The starting design is a 65-residue minibinder of three helices, two of which lie against its target, the NusG antitermination factor from Hyphomicrobium.

Target sequence: MSIGGVDGAEWKPCWVVVNAQAHREFVAASNLKKQGYEIYAPVIRKTTRHARISRESLTPLFPGYLFARWTAPDMRWRPILSTVGIRSIVRNGNEPSRLDGAIVDALKAREKDGVIVRAESQREIGQIVRFARGPFDGIAAEIVELCDKDRLVVLMTLLNRPTKVTVLEDQLSAC

Starting binder: DEEKRREVERLHHEGLQLFKEAFKKEGKDSGKFVDKLIEHVLRLFAAAGNGDIDVLKIVIEELKQ

Folding the sequences together gives this model.
Amino acid sequence: MSIGGVDGAEWKPCWVVVNAQAHREFVAASNLKKQGYEIYAPVIRKTTRHARISRESLTPLFPGYLFARWTAPDMRWRPILSTVGIRSIVRNGNEPSRLDGAIVDALKAREKDGVIVRAESQREIGQIVRFARGPFDGIAAEIVELCDKDRLVVLMTLLNRPTKVTVLEDQLSAC
Amino acid sequence: DEEKRREVERLHHEGLQLFKEAFKKEGKDSGKFVDKLIEHVLRLFAAAGNGDIDVLKIVIEELKQ
């Protein structure tokens, strides 16, 4: 029982990160569940505005990704890789990267009625955010100043130089 | 192309390990910390999915702090 440095003697379930094809996250999760894998595919409410109408839908919290529980050290991974909707497993060489169960538990603890609820959209100095639209779409930045309700100053890398930019909050995603 | 794919995979894995270390260090008790972790994981996954090595490196450096 007490074998020094060998946690494999008392295997602790963990999770692996599975990369699904875009827009096939739910299909992939369903197919893996049918094969007997325990899958966690967290969703979040996404509010979209179109012609001044707000609409809500459920979308993957992590687009293109889901988690599969690794319940035994000899669990076969190749069936996952050949499942419809799966691109790959995040790995280190020939072994899947492990994600502690406590992290998945923390995500599940943020669910209300099966949907992830983020903290209120309070921006904090030091927070990392990503542009959701505009000329910097997809770029990450750090909040360094909160100006008013609709404006912030972020620090980002432009042309390989740290640059402070004043931006509107609606250009940023919730992350 | 294959070399780029391997580097993305390596950086993706490194980011996940740093994320795990940060989670263990800061504890599971703070809702604000869990929100920050979600934000970091979202950025890591998006950068890896796009193959954006520069953004991956930025996220990794931020996780080291």
């Amino acid at each position: 029982m007490s074998i020094g440095g060998v946690d494999g003697a008392e295997w602790k379930p963990c999770w692996v990160v599975v990369n699904a094809q875009a827009h096939r996250e739910f299909v992939a999760a369903s197919n893996l569940k049918k094969q007997g894998y325990e899958i966690y595919a967290p969703v979040i409410r996404k509010t979209t505005r179109h012609a001044r109408i707000s609409r809500e839908s459920l979308t993957p919290l992590f687009p293109g990704y889901l988690f599969a529980r690794w319940t035994a050290p000899d669990m076969r991974w190749r069936p996952i890789l050949s499942t419809v909707g799966i691109r790959s497993i995040v790995r280190n060489g020939n072994e899947p990267s492990r994600l502690d169960g406590a992290i998945v538990d923390a995500l599940k603890a943020r669910e209300k009625d099966g949907v992830i609820v983020r903290a209120e959209s309070q921006r904090e100095i030091g927070q990392i955010v990503r542009f959701a639209r505009g000329p910097f779409d997809g770029i990450a930045a750090e909040i360094v100043e909160l100006c008013d309700k609709d404006r912030l100053v972020v620090l980002m890398t432009l042309l390989n130089r740290p640059t402070k930019v004043t931006v509107l909050e609606d250009q940023l995603s919730a992350c | 192309d294959e070399e780029k794919r391997r580097e993305v995979e390596r950086l993706h894995h490194e980011g996940l390990q740093l994320f795990k270390e940060a989670f263990k260090k800061e504890g599971k008790d703070s809702g604000k910390f869990v929100d920050k972790l979600i934000e970091h994981v979202l950025r890591l996954f998006a950068a890896a999915g796009n193959g954006d090595i520069d953004v991956l490196k930025i996220v990794i450096e931020e996780l080291k702090q």

The binder's first helix runs past target Val90, Ser97, Asp100 and Ile103. Its second covers target Phe62, Tyr65 and Phe67 and forms a salt bridge with target Arg110.

All structures and binding outcomes here are computed, with no measurements behind them. Each variant alters the working design, the best binder so far, and is compared with it.

## Variant 1

Problem: Binder Phe23, in the first helix, rests on target Ala102, Ile103 and Ala106. Does Phe23→Ile hurt binding?

Solution: Yes, it hurts predicted binding. No reliable pose emerges, but isoleucine may cover this target helix less fully than the ring does.

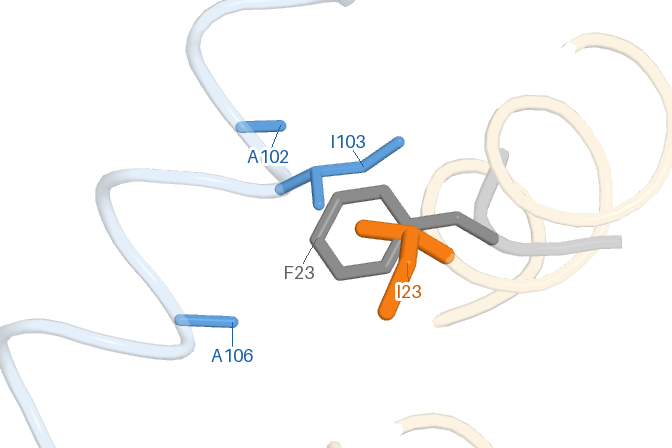
Phe23→Ile beside target Ala102, Ile103 and Ala106, with the old side chain gray, the new one orange and target residues blue. Only one of the repeated predictions is pictured each time, with dashes for its possible hydrogen bonds; the text goes by what most predictions agree on, which may be fewer bonds.

## Variant 2

Problem: What does Phe23→Ser, facing the same three target residues, do to affinity?

Solution: It lowers predicted affinity. The binder's placement becomes uncertain, and small, polar serine is probably a poor partner for this nonpolar patch.

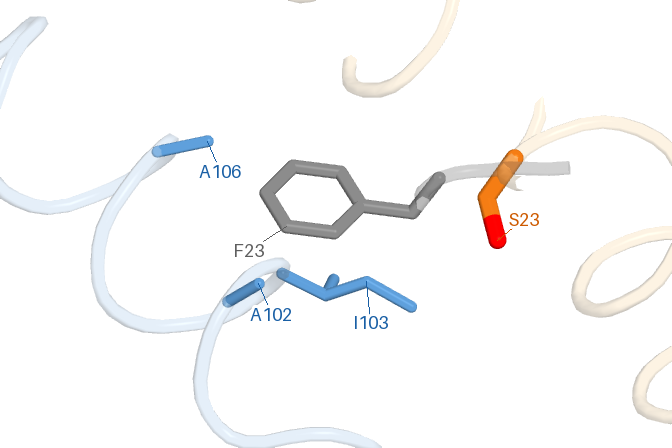
Phe23→Ser beside target Ala102, Ile103 and Ala106.

## Variant 3

Problem: Binder Phe45, in the second helix, nestles among target Val17, Phe62, Tyr65 and Phe67. Does Phe45→Tyr compromise binding?

Solution: Yes, modelled binding suffers. There is no dependable structure to inspect, though the added hydroxyl may be costly to bury in such oily surroundings.

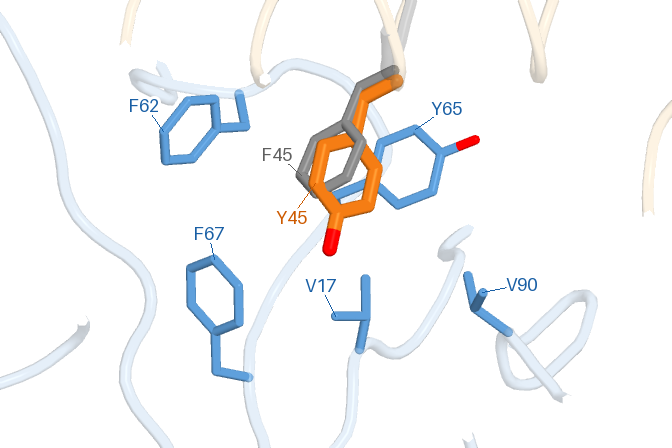
Phe45→Tyr laid onto the working design's pose, with target Val17, Phe62, Tyr65 and Phe67.

## Variant 4

Problem: Binder Leu16 touches target Val90, binder Asp35 pairs with target Arg110 and hydrogen-bonds to the target's Ala119 backbone, and binder Leu42 meets target Phe62. Do Leu16→Ile, Asp35→Trp and Leu42→Ile together hurt binding?

Solution: Yes, predicted binding weakens, and the pose is unclear. Tryptophan cannot keep the salt bridge, but no single swap can be blamed.

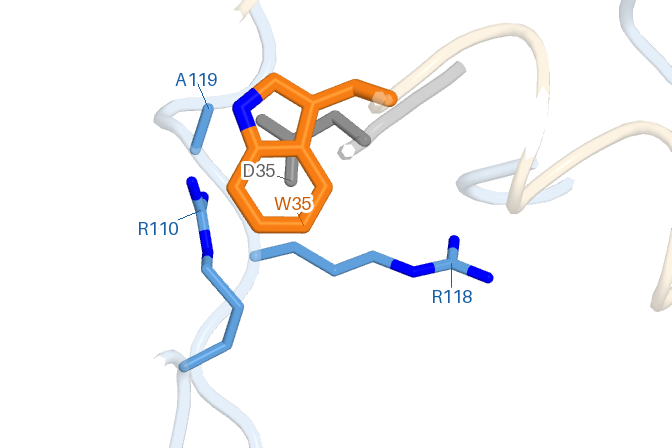
Asp35→Trp laid onto the working design's pose, with target Arg110, Arg118 and Ala119.

## Variant 5

Problem: Binder Lys20 lies against target Asp100, binder Phe45 sits in the target's aromatic cluster, and binder Val55, in the third helix, makes no lasting contact. What do Lys20→Asn, Phe45→Leu and Val55→Glu do to affinity?

Solution: They leave predicted affinity about the same and are not kept. Binder Asn20 hydrogen-bonds to the backbone of target Arg98 and Asp100, binder Leu45 retains only target Phe62, and binder Glu55 finds no steady partner. A gain and a loss may cancel.

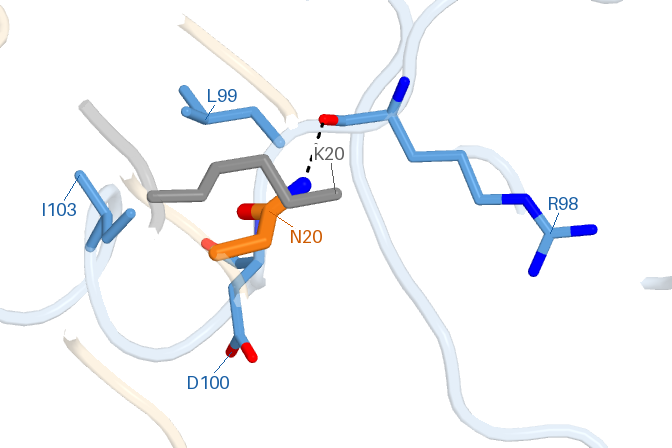
Lys20→Asn beside target Arg98, Leu99 and Asp100.

## Variant 6

Problem: Does Phe45→Leu alone, facing target Val17, Phe62, Tyr65 and Phe67, compromise binding?

Solution: Yes, it is predicted to, and no convincing pose results. With tyrosine also faring worse, the site seems to prefer a plain aromatic ring. The other swaps in variant 5 apparently compensate for its loss.

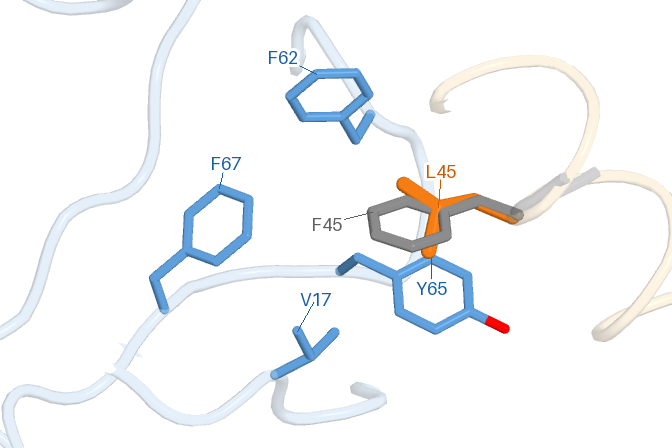
Phe45→Leu laid onto the working design's pose, with target Val17, Phe62, Tyr65 and Phe67.

## Variant 7

Problem: Binder Phe23 still covers target Ala102, Ile103 and Ala106. Does Phe23→Val hurt binding?

Solution: Yes, computed binding worsens, again without a trustworthy pose. All three smaller replacements lose ground, suggesting that the starting design depends on the ring's bulk.

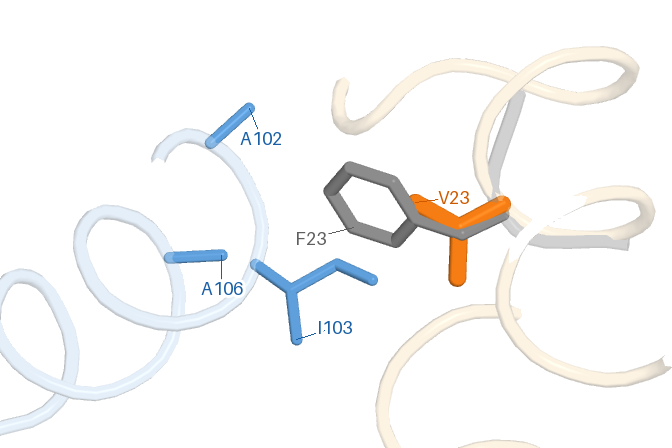
Phe23→Val laid onto the working design's pose, with target Ala102, Ile103 and Ala106.

## Variant 8

Problem: Binder Val41, in the second helix, touches only target Phe62. What does Val41→Met do to affinity?

Solution: It raises predicted affinity greatly and joins the working design. Methionine reaches both Phe62 and Ile103 on the target, its long, flexible chain probably filling nonpolar space that valine leaves empty. Among other adjustments, binder Gln17 gains a hydrogen bond to the target's Arg98 backbone, and binder Leu37 meets target Ile103.

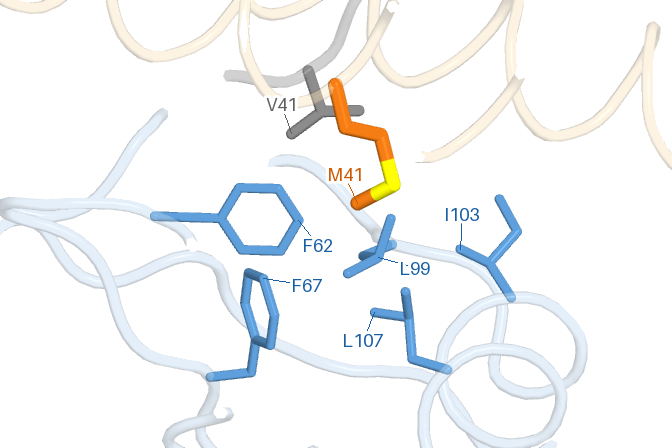
Val41→Met among target Phe62, Phe67, Leu99, Ile103 and Leu107.

## Variant 9

Problem: Binder Lys20, in the first helix, leans on target Asp100. Does Lys20→Trp compromise binding?

Solution: Yes, it compromises predicted binding. Tryptophan touches target Asp100 and Ile103, but the new contacts of binder Gln17 and Leu37 disappear. Its bulk may disturb the neighboring fit.

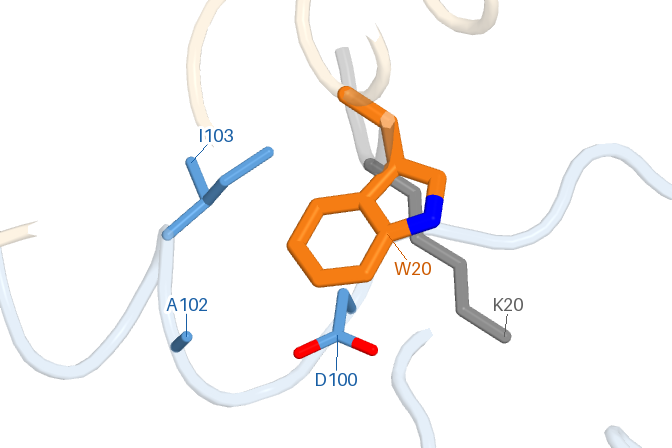
Lys20→Trp beside target Asp100, Ala102 and Ile103.

## Variant 10

Problem: Binder Ile38, in the second helix, presses against target Leu61, Leu107 and Arg118. Does Ile38→Ser hurt binding?

Solution: Yes, predicted binding falls sharply. Serine merely grazes target Phe62, and the binder shifts. The two target leucines likely need a substantial hydrophobic partner.

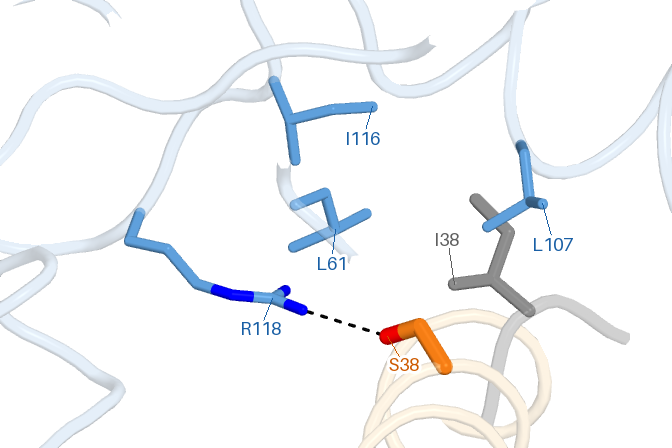
Ile38→Ser among target Leu61, Leu107, Ile116 and Arg118.

## Variant 11

Problem: Binder Leu42, midway along the second helix, contacts target Leu61 and Phe62. What does Leu42→Pro do to affinity?

Solution: It lowers modelled affinity greatly. Proline meets target Phe62 and Tyr65 in an altered pose, while binder His12 loses target Tyr65 and Val90. Lacking a backbone amide hydrogen, proline probably distorts the helix.

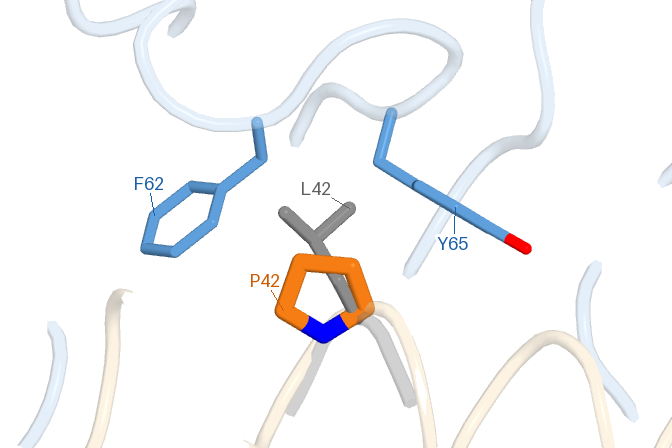
Leu42→Pro near target Phe62 and Tyr65, with the old binder laid onto the new pose.

## Variant 12

Problem: Binder Phe23 covers target Ala102, Ile103 and Ala106. In the binder's second helix, Gly31 brushes target Arg110, and the Gly49 backbone hydrogen-bonds to target Tyr65. Do Phe23→Ile, Gly31→Asp and Gly49→Arg compromise binding?

Solution: No, they are a predicted improvement, and all three are kept. Binder Arg49 preserves the backbone bond, lies against target Pro63 and Tyr65, and hydrogen-bonds to that proline's backbone. Binder Ile23 retains target Ala102 and Ile103, while binder Asp31 only skims target Arg110.

The arginine contacts may help, as may replacing flexible glycines in a helix, but the credit cannot be divided. Isoleucine, unfavorable in variant 1, may simply be tolerated in this better-supported interface.

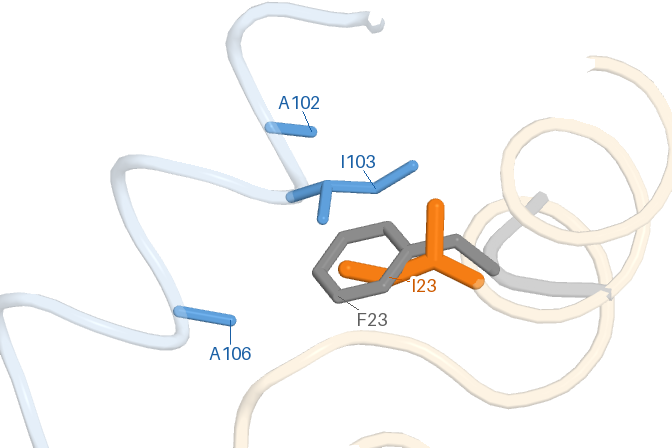
Phe23→Ile beside target Ala102, Ile103 and Ala106.

## Variant 13

Problem: Binder Leu42 now touches target Leu61, Phe62 and Arg118. Does Leu42→Gly hurt binding?

Solution: No, predicted binding is essentially unchanged, and leucine stays. Glycine hardly reaches target Phe62, but binder Ile38 picks up target Leu61 and Arg118, perhaps compensating. This suggests that proline's penalty comes from backbone distortion more than from losing leucine.

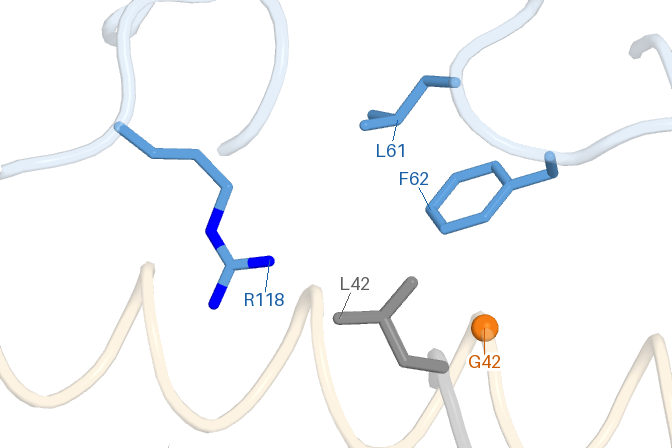
Leu42→Gly beside target Leu61, Phe62 and Arg118.

## Variant 14

Problem: Binder His13 touches target Asn92 and hydrogen-bonds to target Ser97, binder Lys20 meets target Asp100, and binder Asp35 pairs with target Arg110. What do His13→Tyr, Lys20→Arg and Asp35→Tyr do to affinity?

Solution: They lower predicted affinity, and the pose moves. Binder Tyr13 touches more of the target loop but loses the hydrogen bond, binder Arg20 approaches the like-charged target Arg98, and binder Tyr35 meets target Arg110 without a salt bridge. Any of these could contribute.

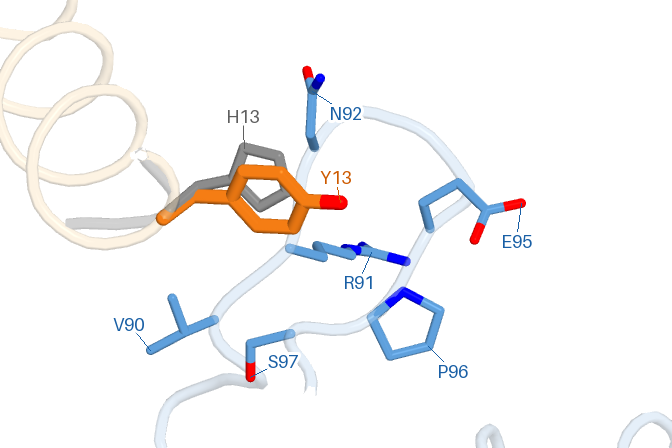
His13→Tyr near target Val90, Arg91, Asn92 and Ser97, with the old binder laid onto the new pose.

## Variant 15

Problem: Binder Arg49 engages target Pro63 and Tyr65 through packing and hydrogen bonds. Does Arg49→Leu compromise binding?

Solution: Yes, modelled binding suffers severely. Leucine touches only target Tyr65, both hydrogen bonds vanish, and the binder moves. Arginine's reach and polar tip seem to secure this end of the helix.

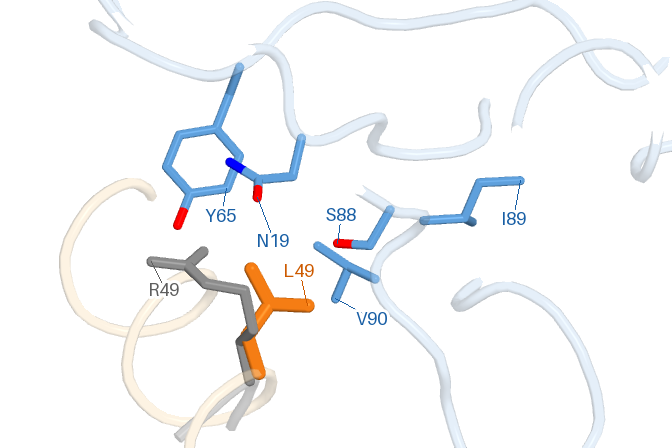
Arg49→Leu near target Asn19, Tyr65, Ser88, Ile89 and Val90, with the old binder laid onto the new pose.

## Variant 16

Problem: Binder Lys20 still rests on target Asp100. Does Lys20→Asn alone hurt binding?

Solution: No, it helps predicted binding and is kept. Asparagine hydrogen-bonds to the backbone of target Arg98 and Asp100 and fits against target Leu99. Its short amide can both donate and accept hydrogen bonds, which likely suits this loop better than lysine or tryptophan.

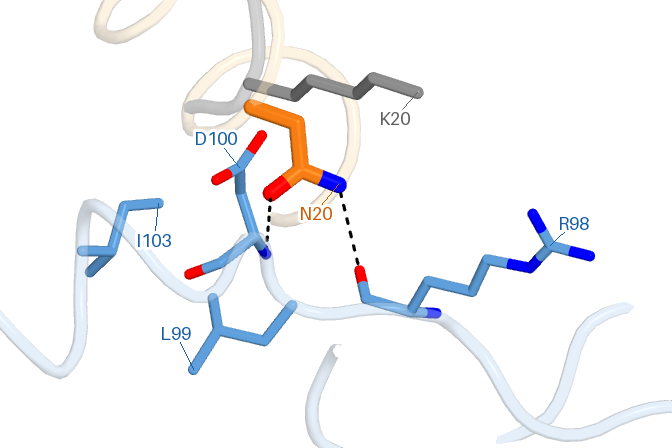
Lys20→Asn near target Arg98, Leu99 and Asp100, with the old binder laid onto the new pose.

## What the predictions favor

Variant 16 is the best overall, with far better predicted binding than the start and a confidently modelled interface. It carries Lys20→Asn, Phe23→Ile, Gly31→Asp, Val41→Met and Gly49→Arg.

Final binder: DEEKRREVERLHHEGLQLFNEAIKKEGKDSDKFVDKLIEHMLRLFAAARNGDIDVLKIVIEELKQ

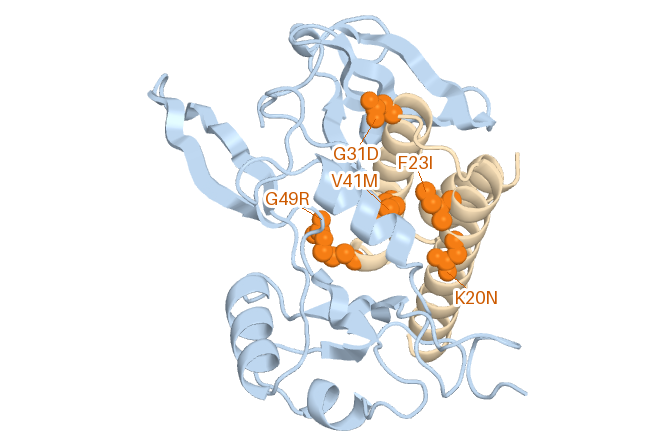
The final complex, with the target pale blue, the binder pale orange and side chains that differ from the start as orange spheres.

The predictions favor a hydrophobic center on the binder's second helix: methionine at 41 spanning target Phe62 and Ile103, isoleucine at 38 against target Leu107, and phenylalanine at 45 in the target's aromatic cluster. Around it they favor polar side chains that grip the backbone of target loops, namely binder Asn20 and Arg49. Binder Asp31 and Asp35 both pair with target Arg110 in the final model, and binder His13 bonds to target Ser97, though none is tested alone.

On the binder, the predictions argue against serine at 38, tyrosine or leucine at 45, tryptophan at 20 and leucine at 49. Position 42 tolerates losing its side chain but does not tolerate proline. Position 23 appears to need nonpolar bulk, with isoleucine serving only alongside added support elsewhere.